Designing an antibody Fv against a Bacillales DUF2187 domain-containing protein

A phenylalanine sits in a loop of this Bacillales DUF2187 domain-containing protein, next to a strand methionine, and the starting antibody Fv gathers around the pair. All structures here come from models, and every effect on binding is predicted by scoring them rather than measured.

Target sequence: MSVNEFFDWKINLDDELYAVIDEKARKMVVMGDFMELTAVLWLDRNDVLQLKPTWDCVISIDDATKQITIRSAASLNMKEEC

Starting Fv: VH: QVQLVQSGAEVKKPGSSVKVSCKASGGTLSNSVVSWVRQAPGQGLEWMGWIHVEYGVANYAQKFQGRVIITADESSNTAYMELNSLKSEDTAVYYCAKALNKRRDGKYYVDGSRLDIWGQGTMVTVSS VL: DIVLTQTPLSLPVSLGDQASISCRSSQSLLAKSGNTSLHWYLQKPGQSPKLLIYKVSNRASGVPDRFSGSGSGTDFTLKISRVEAEDLGVYFCSQLHKPPSRTFGAGTKLELK

This is the structural model for those sequences.
């Protein structure tokens, strides 16, 4: 697991996932080894965190601690064909 | 299939800026990562940065951080690279490039680590 | 940044020769997933680069089987079993081990003796 800070949130990622943060766009993209887009996170105009999974992944949210964990389906022994 | 067509050659003075366009035809850029690579005359390839077009998230090589702005306009199917505070060493051919999109089970896969499709290049000459 | 060192920088050949080009990385390119994002491009005179080999050993569509890639970790090789005139140009290796930091080797010019 790697921990990525995105404003007030901690984004915990499986080891094969990477985060790219664009602070000007107020967005984070989460990608795998192939730069395959796995999820997008952003703050809306009210500073509310939004999240859109774009690929098979498992997401857990702990709102009390402002933590999100993202795991790829492949890391959970699911078949992935790329 | 998808083709990338870049804007024409430019001659610039030191200290000015250039903005190169990269328009796709035969497919959408919306589900793509577009990379920018330059090549000085007689030299090798140098990566500058990339953008995920649909979400507008850009990232830059450290060498260009603060001088380069990469953007995209999804509605015009065009990516842009702007390089500011030009110097004579910025004289180069500038390429945009992207991976082929892959599809499985109705979903698109992007392998942005490889660059399959390249624009024709845009020569930018910086001279006093 | 990860530095890719290509050798040789110039490779004079006769048509029909076997050619071998080395790419050495300053650190291992083996990802925790088991993948290695090491690619080879050919740039013919006056043209844009063209993808030849992706992920060490996979030929891109339309690339003849006389091209092969091999290697692991830090050491990678592109081989051409029988050089043809259309193979002349500059070969670059490229890596994207951990996005977004992409780098290229300096290139190897394959040219006639």
């Amino acid at each position: 697991m790697s921990v990525n800070e995105f404003f007030d949130w901690k984004i915990n990622l499986d080891d094969e996932l990477y985060a790219v943060i664009d602070e000007k766009a107020r967005k984070m993209v989460v990608m795998g080894d192939f730069m395959e887009l796995t999820a997008v996170l952003w703050l809306d105009r009210n500073d509310v965190l939004q999240l859109k999974p774009t690929w098979d992944c498992v997401i857990s949210i702990d709102d009390a601690t402002k933590q999100i964990t993202i795991r790829s389906a492949a890391s959970l022994n699911m078949k992935e064909e790329c | 299939q998808v083709q990338l067509v870049q804007s024409g050659a430019e001659v610039k003075k030191p200290g000015s800026s250039v903005k190169v366009s990269c328009k796709a035809s035969g497919g959408t850029l919306s589900n793509s990562v577009v990379s920018w690579v330059r090549q000085a005359p007689g030299q090798g390839l140098e990566w500058m940065g990339w953008i995920h077009v649909e979400y507008g998230v850009a990232n830059y090589a450290q060498k260009f951080q603060g001088r380069v702005i990469i953007t995209a306009d999804e509605s015009s199917n065009t990516a842009y690279m702007e390089l500011n505070s030009l110097k004579s060493e910025d004289t180069a051919v500038y390429y945009c490039a992207k991976a082929l999109n892959k599809r499985r089970d109705g979903k698109y896969y992007v392998d942005g680590s490889r660059l399959d499709i390249w624009g024709q290049g845009t020569m930018v000459t910086v001279s006093s | 940044d990860i530095v890719l060192t290509q050798t040789p920088l110039s490779l004079p050949v006769s048509l029909g020769d076997q050619a071998s080009i080395s790419c050495r990385s300053s650190q291992s390119l083996l990802a925790k997933s088991g993948n290695t994002s090491l690619h080879w491009y050919l740039q013919k005179p006056g043209q844009s680069p063209k993808l030849l080999i992706y992920k060490v050993s996979n030929r891109a569509s339309g690339v003849p089987d006389r091209f092969s890639g091999s290697g692991s970790g830090t050491d990678f090789t592109l081989k051409i079993s029988r050089v043809e005139a259309e193979d002349l140009g500059v070969y670059f290796c490229s890596q994207l081990h951990k996005p977004p930091s992409r780098t290229f080797g300096a290139g190897t010019k394959l040219e006639l003796k």

Binder residues carry HC (heavy chain) or LC (light chain), and untagged residues belong to the target. Numbering runs sequentially along each chain. Each round mutates the current lead, initially the starting Fv, and is compared with it.

1. What does HC Y55R + HC Y109F + LC S33Q do? HC Y55, in CDR-H2, lies against L37 and V40 and makes a backbone hydrogen bond to K27. HC Y109 touches W55, and LC S33 hydrogen-bonds to D33. Predicted affinity falls sharply, and the model cannot place the variant reliably. Arginine may suit the hydrophobic L37/V40 surface poorly, though any of the mutations could be responsible.

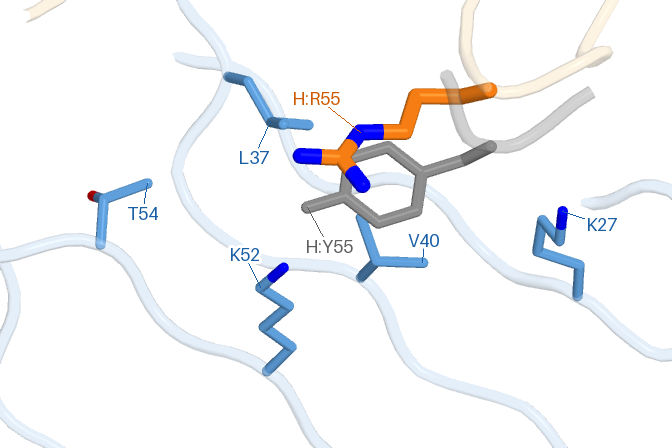
HC Y55R is shown with target K27, L37, V40, K52 and T54, with the old side chain gray, the new one orange and target residues blue. These views use one predicted model apiece and draw its polar contacts as dashes; the discussion ignores those that don't recur across predictions.

2. How does HC G56R + HC A58R + LC S33Y fare? HC G56 grazes D22 and A25, HC A58 grazes D22, and LC S33 bonds to D33. The variant is inferior by the score, with an uncertain binding geometry. Acidic D22 might seem to invite arginine, but these small positions may lack room.

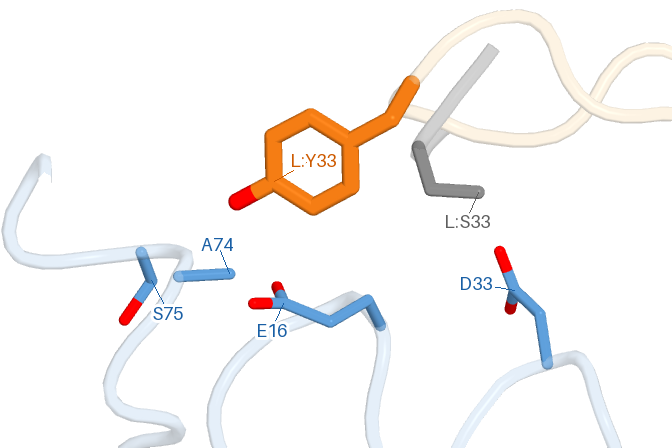
LC S33Y is shown near target E16, D33, A74 and S75, with the variant laid onto the earlier design's pose.

3. What follows from HC H52N + HC V57Y + LC K55S? HC H52 brushes L37, HC V57 rests on D22, K27 and V29, and LC K55 leans on F34. The modelled interaction gets weaker. No dependable pose emerges, so crowding by the tyrosine and lost cover over F34 are only guesses.

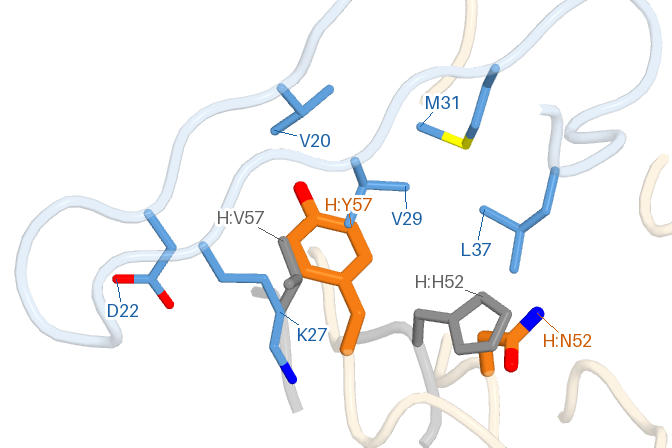
HC V57Y and HC H52N appear with target V20, D22, K27, V29, M31 and L37.

4. What about HC V57T + LC H97Y? HC V57 meets the strand residues D22, K27 and V29, while LC H97 has no lasting contact. Predicted affinity falls, and the placement is unreliable. Threonine keeps valine's shape but adds a hydroxyl, which may be unwelcome beside V29.

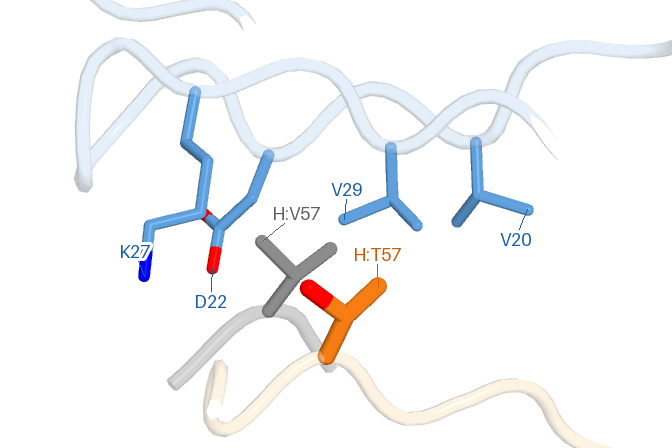
HC V57T appears with target V20, D22, K27 and V29.

5. Where does HC Y109W + LC K32R + LC H97Y lead? HC Y109, in CDR-H3, lies on W55, LC K32 skims D15, and LC H97 stays clear of the target. Predicted affinity is essentially unchanged, so the lead stays. The tryptophan meets F34 and E36 instead, and the arginine touches E16 and forms a salt bridge with D15. LC Y97 still makes no steady contact. Its tolerance here points toward HC V57T as the problem in round 4.

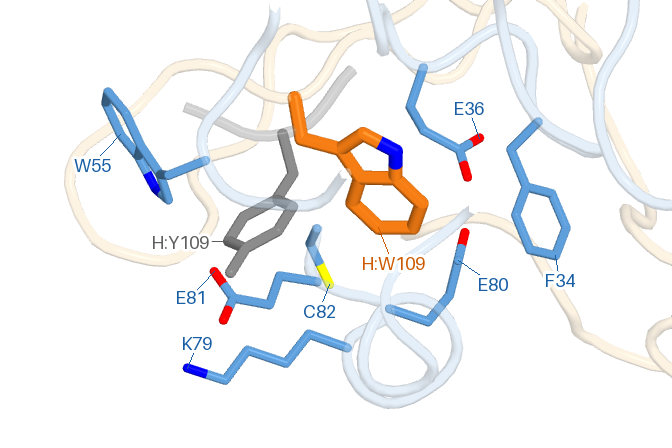
HC Y109W is drawn with target F34, E36, W55 and K79 through C82.

6. What comes of HC S113R + LC S33P? HC S113 lightly touches F34 and M35, and LC S33 bonds to D33. The score is about level. In a shifted pose, the arginine lies along D33, F34 and M35 and bonds to the D33 backbone, while HC Y109 reaches M78. Proline loses the serine's hydrogen bond, so gains and losses may cancel.

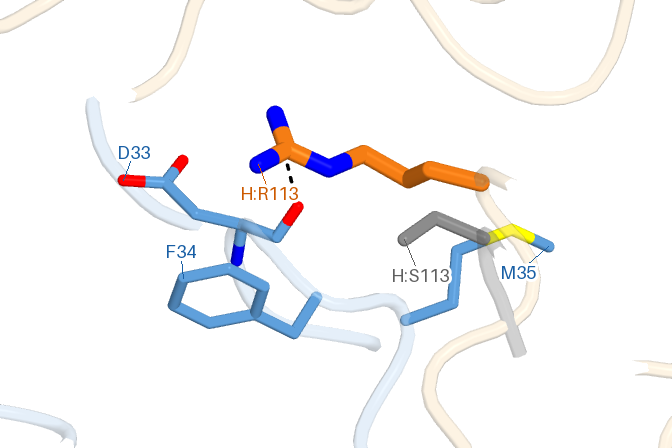
HC S113R is drawn with target D33, F34 and M35.

7. How does HC G56D + HC V57T + HC R104Y compare? HC G56 sits near D22 and A25, HC V57 covers D22, K27 and V29, and HC R104 just reaches W55. The modelled interaction weakens, and the docking is uncertain. Aspartate could repel D22, and this is another setback involving threonine at HC 57, though neither effect is isolated.

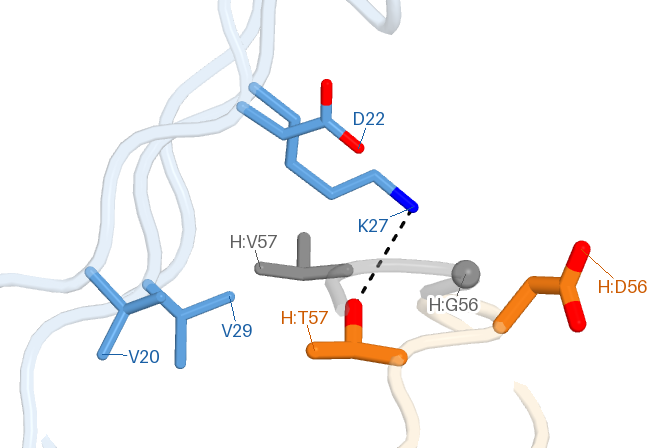
HC V57T and HC G56D are shown beside target V20, D22, K27 and V29.

8. What happens with HC A58I + HC V110W? HC A58 only brushes D22, and HC V110 skims F34, M35 and E36. The pair is inferior by the score and yields no trustworthy pose. Both side chains grow, so crowding is plausible, since a light contact need not mean spare room.

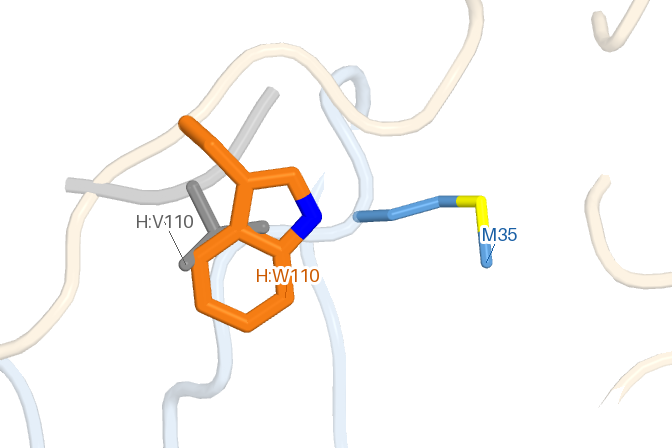
HC V110W is shown beside target M35.

9. What is the effect of HC V33K + LC K55V? HC V33, in CDR-H1, grazes M35, and LC K55, in CDR-L2, rests on F34. Predicted affinity hardly moves. The new lysine lies against M35 and bonds to its backbone, while the shorter valine nearly loses F34. One change may offset the other.

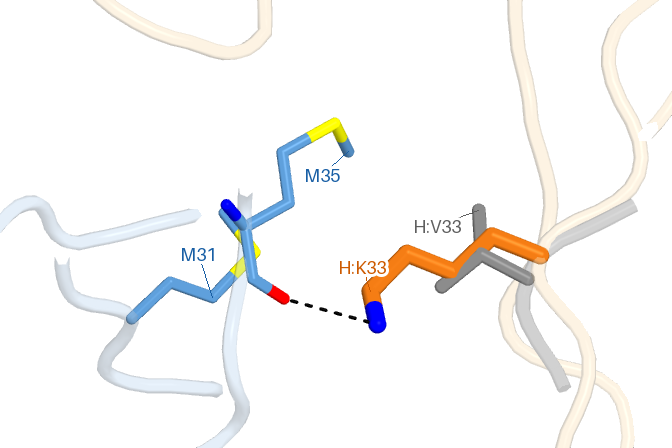
HC V33K appears with target M31 and M35.

10. How does HC H52Y + LC A31L perform? HC H52 makes only slight contact with L37, as LC A31 does with D33. Predicted affinity rises, and this becomes the current lead. The tyrosine settles against M31 and L37 and hydrogen-bonds to the M35 backbone, while the leucine covers D33 and F34. Both probably fill underused space beside hydrophobic residues, and their shares cannot be separated.

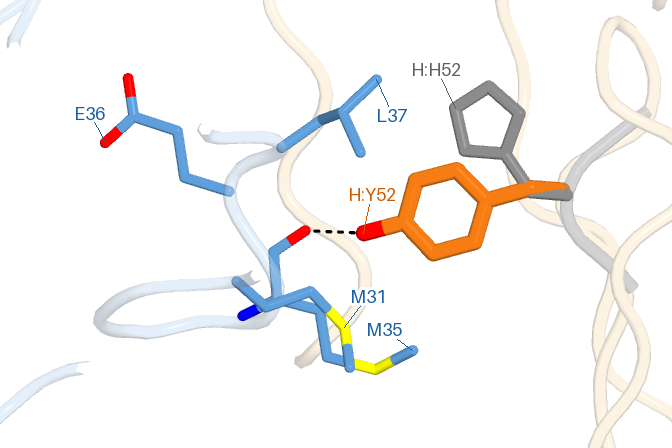
HC H52Y appears with target M31, M35, E36 and L37.

11. What does LC K32G + LC P99W bring? In this lead, LC K32 forms a salt bridge with D15, and LC P99, in CDR-L3, sits on Y18 and M35. The modelled interaction gets weaker. Glycine gives up the bridge, and tryptophan keeps Y18 but exchanges M35 for V20. Either loss could account for the decline.

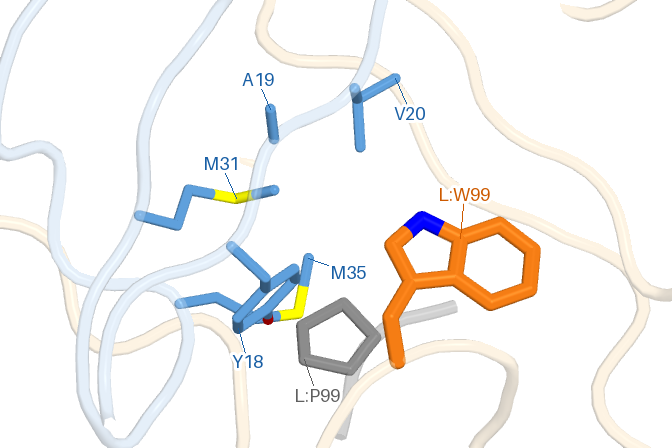
LC P99W is drawn with target Y18, A19, V20, M31 and M35.

12. What results from HC G112L + LC S33Y? HC G112 pairs backbone to backbone with F34, and LC S33 bonds to D33. Predicted affinity drops steeply, and the model finds no convincing placement. A leucine side chain may obstruct the close approach that glycine allows. However, LC S33Y also featured in the decline of round 2 and remains a suspect.

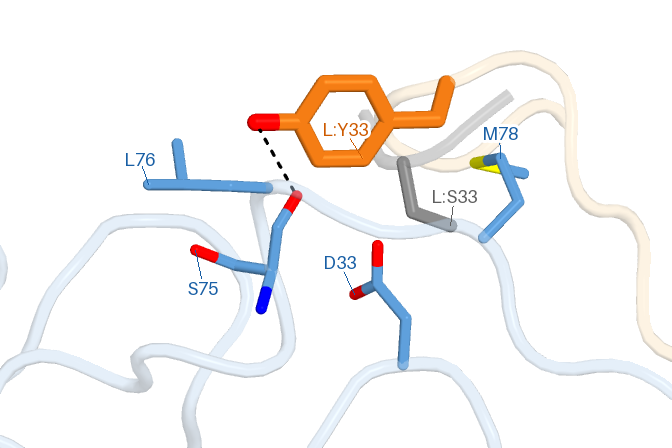
LC S33Y is drawn with target D33, S75, L76 and M78.

13. How does HC K107R + HC Y109K + HC D111S turn out? In CDR-H3, HC K107 grazes W55, HC Y109 touches and hydrogen-bonds to W55, and HC D111 rests on F34. The variant is far superior by the score and takes over as lead. The arginine lies on W55, the lysine forms salt bridges with E36 and D56 and touches M78, and the serine meets E36. Elsewhere, HC V110 pairs with the L37 backbone, HC Y52 reaches M35 and HC Y55 bonds to K52, although HC A58 loses its bond to D22. A more positive loop probably complements this acidic patch.

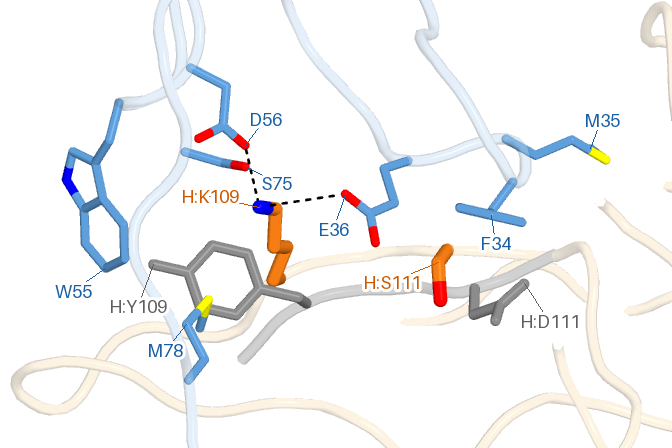
HC Y109K and HC D111S are shown with target F34, M35, E36, W55, D56, S75 and M78.

14. What changes with HC A58T + HC S113E + LC L31H? HC A58 skims V20 and D22, HC S113 touches F34 and pairs with its backbone, and LC L31 lies on D33. The modelled interaction becomes much weaker. Threonine gains hydrogen bonds to D22, and glutamate keeps the F34 pairing but brings negative charge close to D33. The histidine meets E16 instead, and LC S33 loses its D33 bond. Repulsion and disruption around D33 likely outweigh the new bonds.

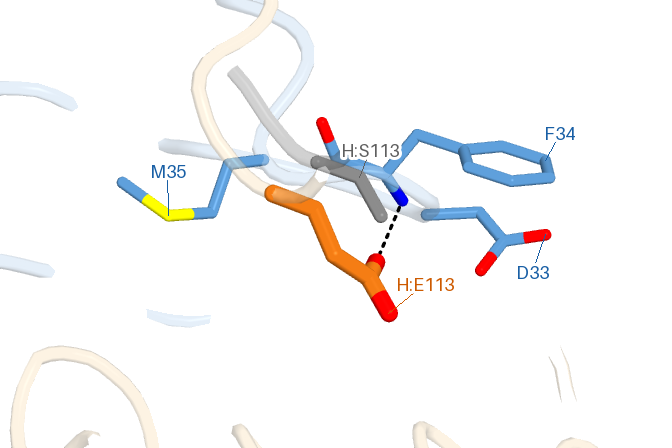
HC S113E is shown with target D33, F34 and M35.

15. What does HC R107S + HC K109Y do? HC R107 rests on W55, and HC K109 bridges to E36 and D56. Predicted affinity falls. Serine loses touch with the target, and the restored tyrosine lies on E81 without those bridges. HC R103 picks up E36, apparently without making up the difference. This supports the value of the basic pair from round 13.

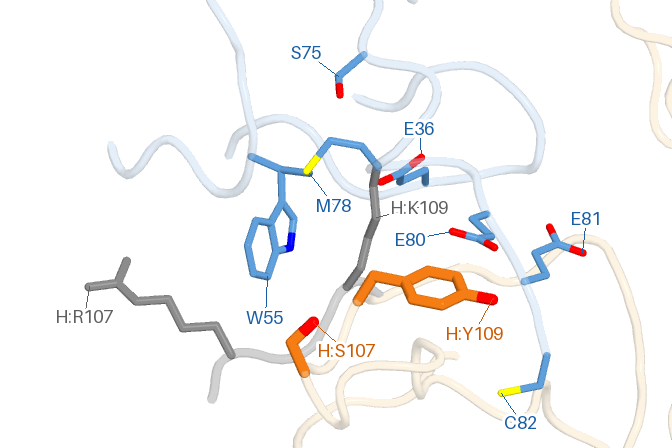
HC K109Y and HC R107S appear with target E36, W55, S75, M78, E80, E81 and C82.

16. What about HC K102I + LC P99I? HC K102 bridges to E36 and touches M78 and E80, while LC P99 contacts Y18, M31 and M35. The score is much the same, and the lead stays. HC I102 lies on E80 and E81, and LC I99 retains only Y18. HC R107 takes over the D56 bridge from HC K109, which now meets W55. Such rearrangement may cushion the losses.

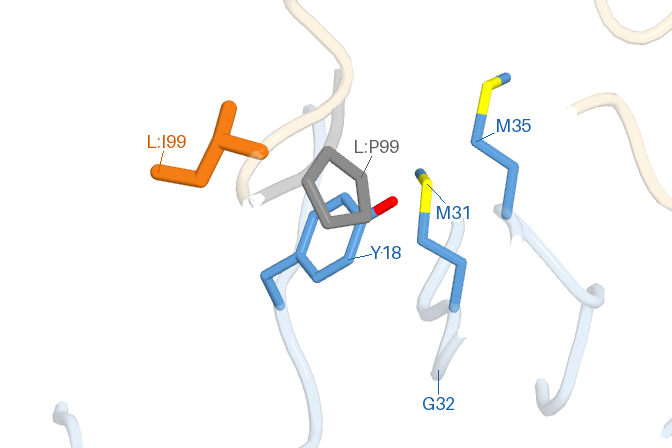
LC P99I appears with target Y18, M31, G32 and M35.

17. Where does HC L100G + HC K102H + HC Y108E lead? HC L100 touches C82, HC K102 bridges to E36, and HC Y108 has no stable contact. The modelled interaction gets stronger, making this the current lead. Glycine leaves C82, histidine lies against F34 and hydrogen-bonds to E36, and the glutamate bonds to W55 through its backbone. HC R104 now bridges to E36, and HC K109 gains T54 and W55. The loop as a whole seems to seat better, so no single mutation earns the credit.

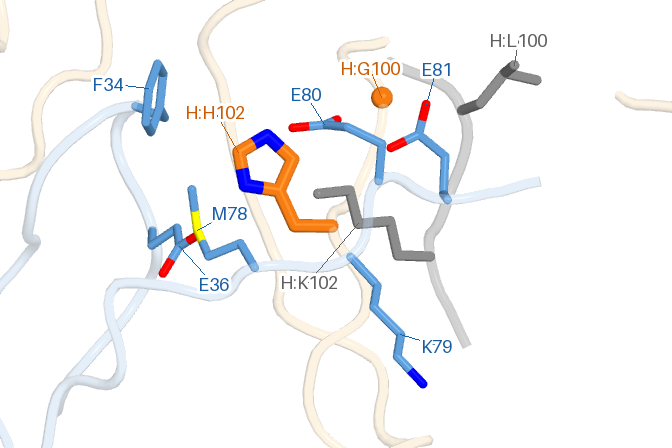
HC K102H and HC L100G are drawn with target F34, E36 and M78 through E81, with the old binder laid onto the new pose.

18. How does HC R104D + HC V110F + HC R114L fare? HC R104 bridges to E36 and D56 and touches W55, HC V110 pairs with the L37 backbone, and HC R114 bridges to E80. Predicted affinity falls a long way. The pose shifts, aspartate and leucine make no steady contact, and phenylalanine only brushes E36. HC E54 and HC Y55 also lose their bonds to K52. Stripping positive charge from this acidic surface and losing the backbone pairing are the likely causes.

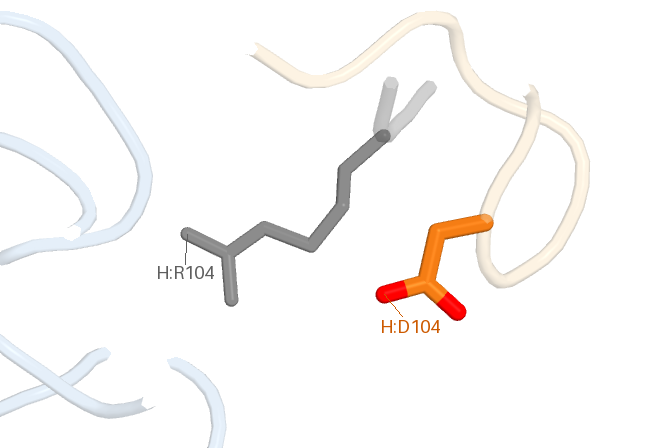
HC R104D is shown with the old binder laid onto the new pose, and no target residue is close enough to be drawn.

The best design overall comes from round 17. It carries HC H52Y + LC A31L, then HC K107R + HC Y109K + HC D111S, then HC L100G + HC K102H + HC Y108E. It is far superior to the start by the score, and its interface is modelled with confidence.

Final Fv: VH: QVQLVQSGAEVKKPGSSVKVSCKASGGTLSNSVVSWVRQAPGQGLEWMGWIYVEYGVANYAQKFQGRVIITADESSNTAYMELNSLKSEDTAVYYCAKAGNHRRDGREKVSGSRLDIWGQGTMVTVSS VL: DIVLTQTPLSLPVSLGDQASISCRSSQSLLLKSGNTSLHWYLQKPGQSPKLLIYKVSNRASGVPDRFSGSGSGTDFTLKISRVEAEDLGVYFCSQLHKPPSRTFGAGTKLELK

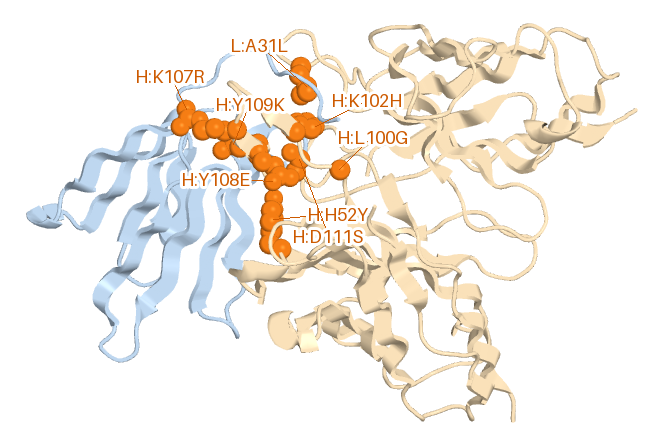
The whole final complex is shown with the target pale blue, the binder pale orange and side chains that differ from the start as orange spheres.

What does this target want? On the hydrophobic surface of V20, V29, M31, M35, L37 and V40, the predictions favor aromatics at HC 50, 52 and 55 and valine at HC 57. They favor cover over F34, including leucine at LC 31. Glycine at HC 112, serine at HC 113 and valine at HC 110 support backbone pairing with F34 and L37. Around W55 and the acidic E36, D56 and E80, they favor long basic side chains at HC 104, 107, 109 and 114, with histidine at HC 102.

The predictions argue against negative charge at HC 104 or 113, bulk at HC 56, 58, 110 or 112, threonine at HC 57 and tyrosine at LC 33. These preferences come from combined mutations, so each is an inference about a single position.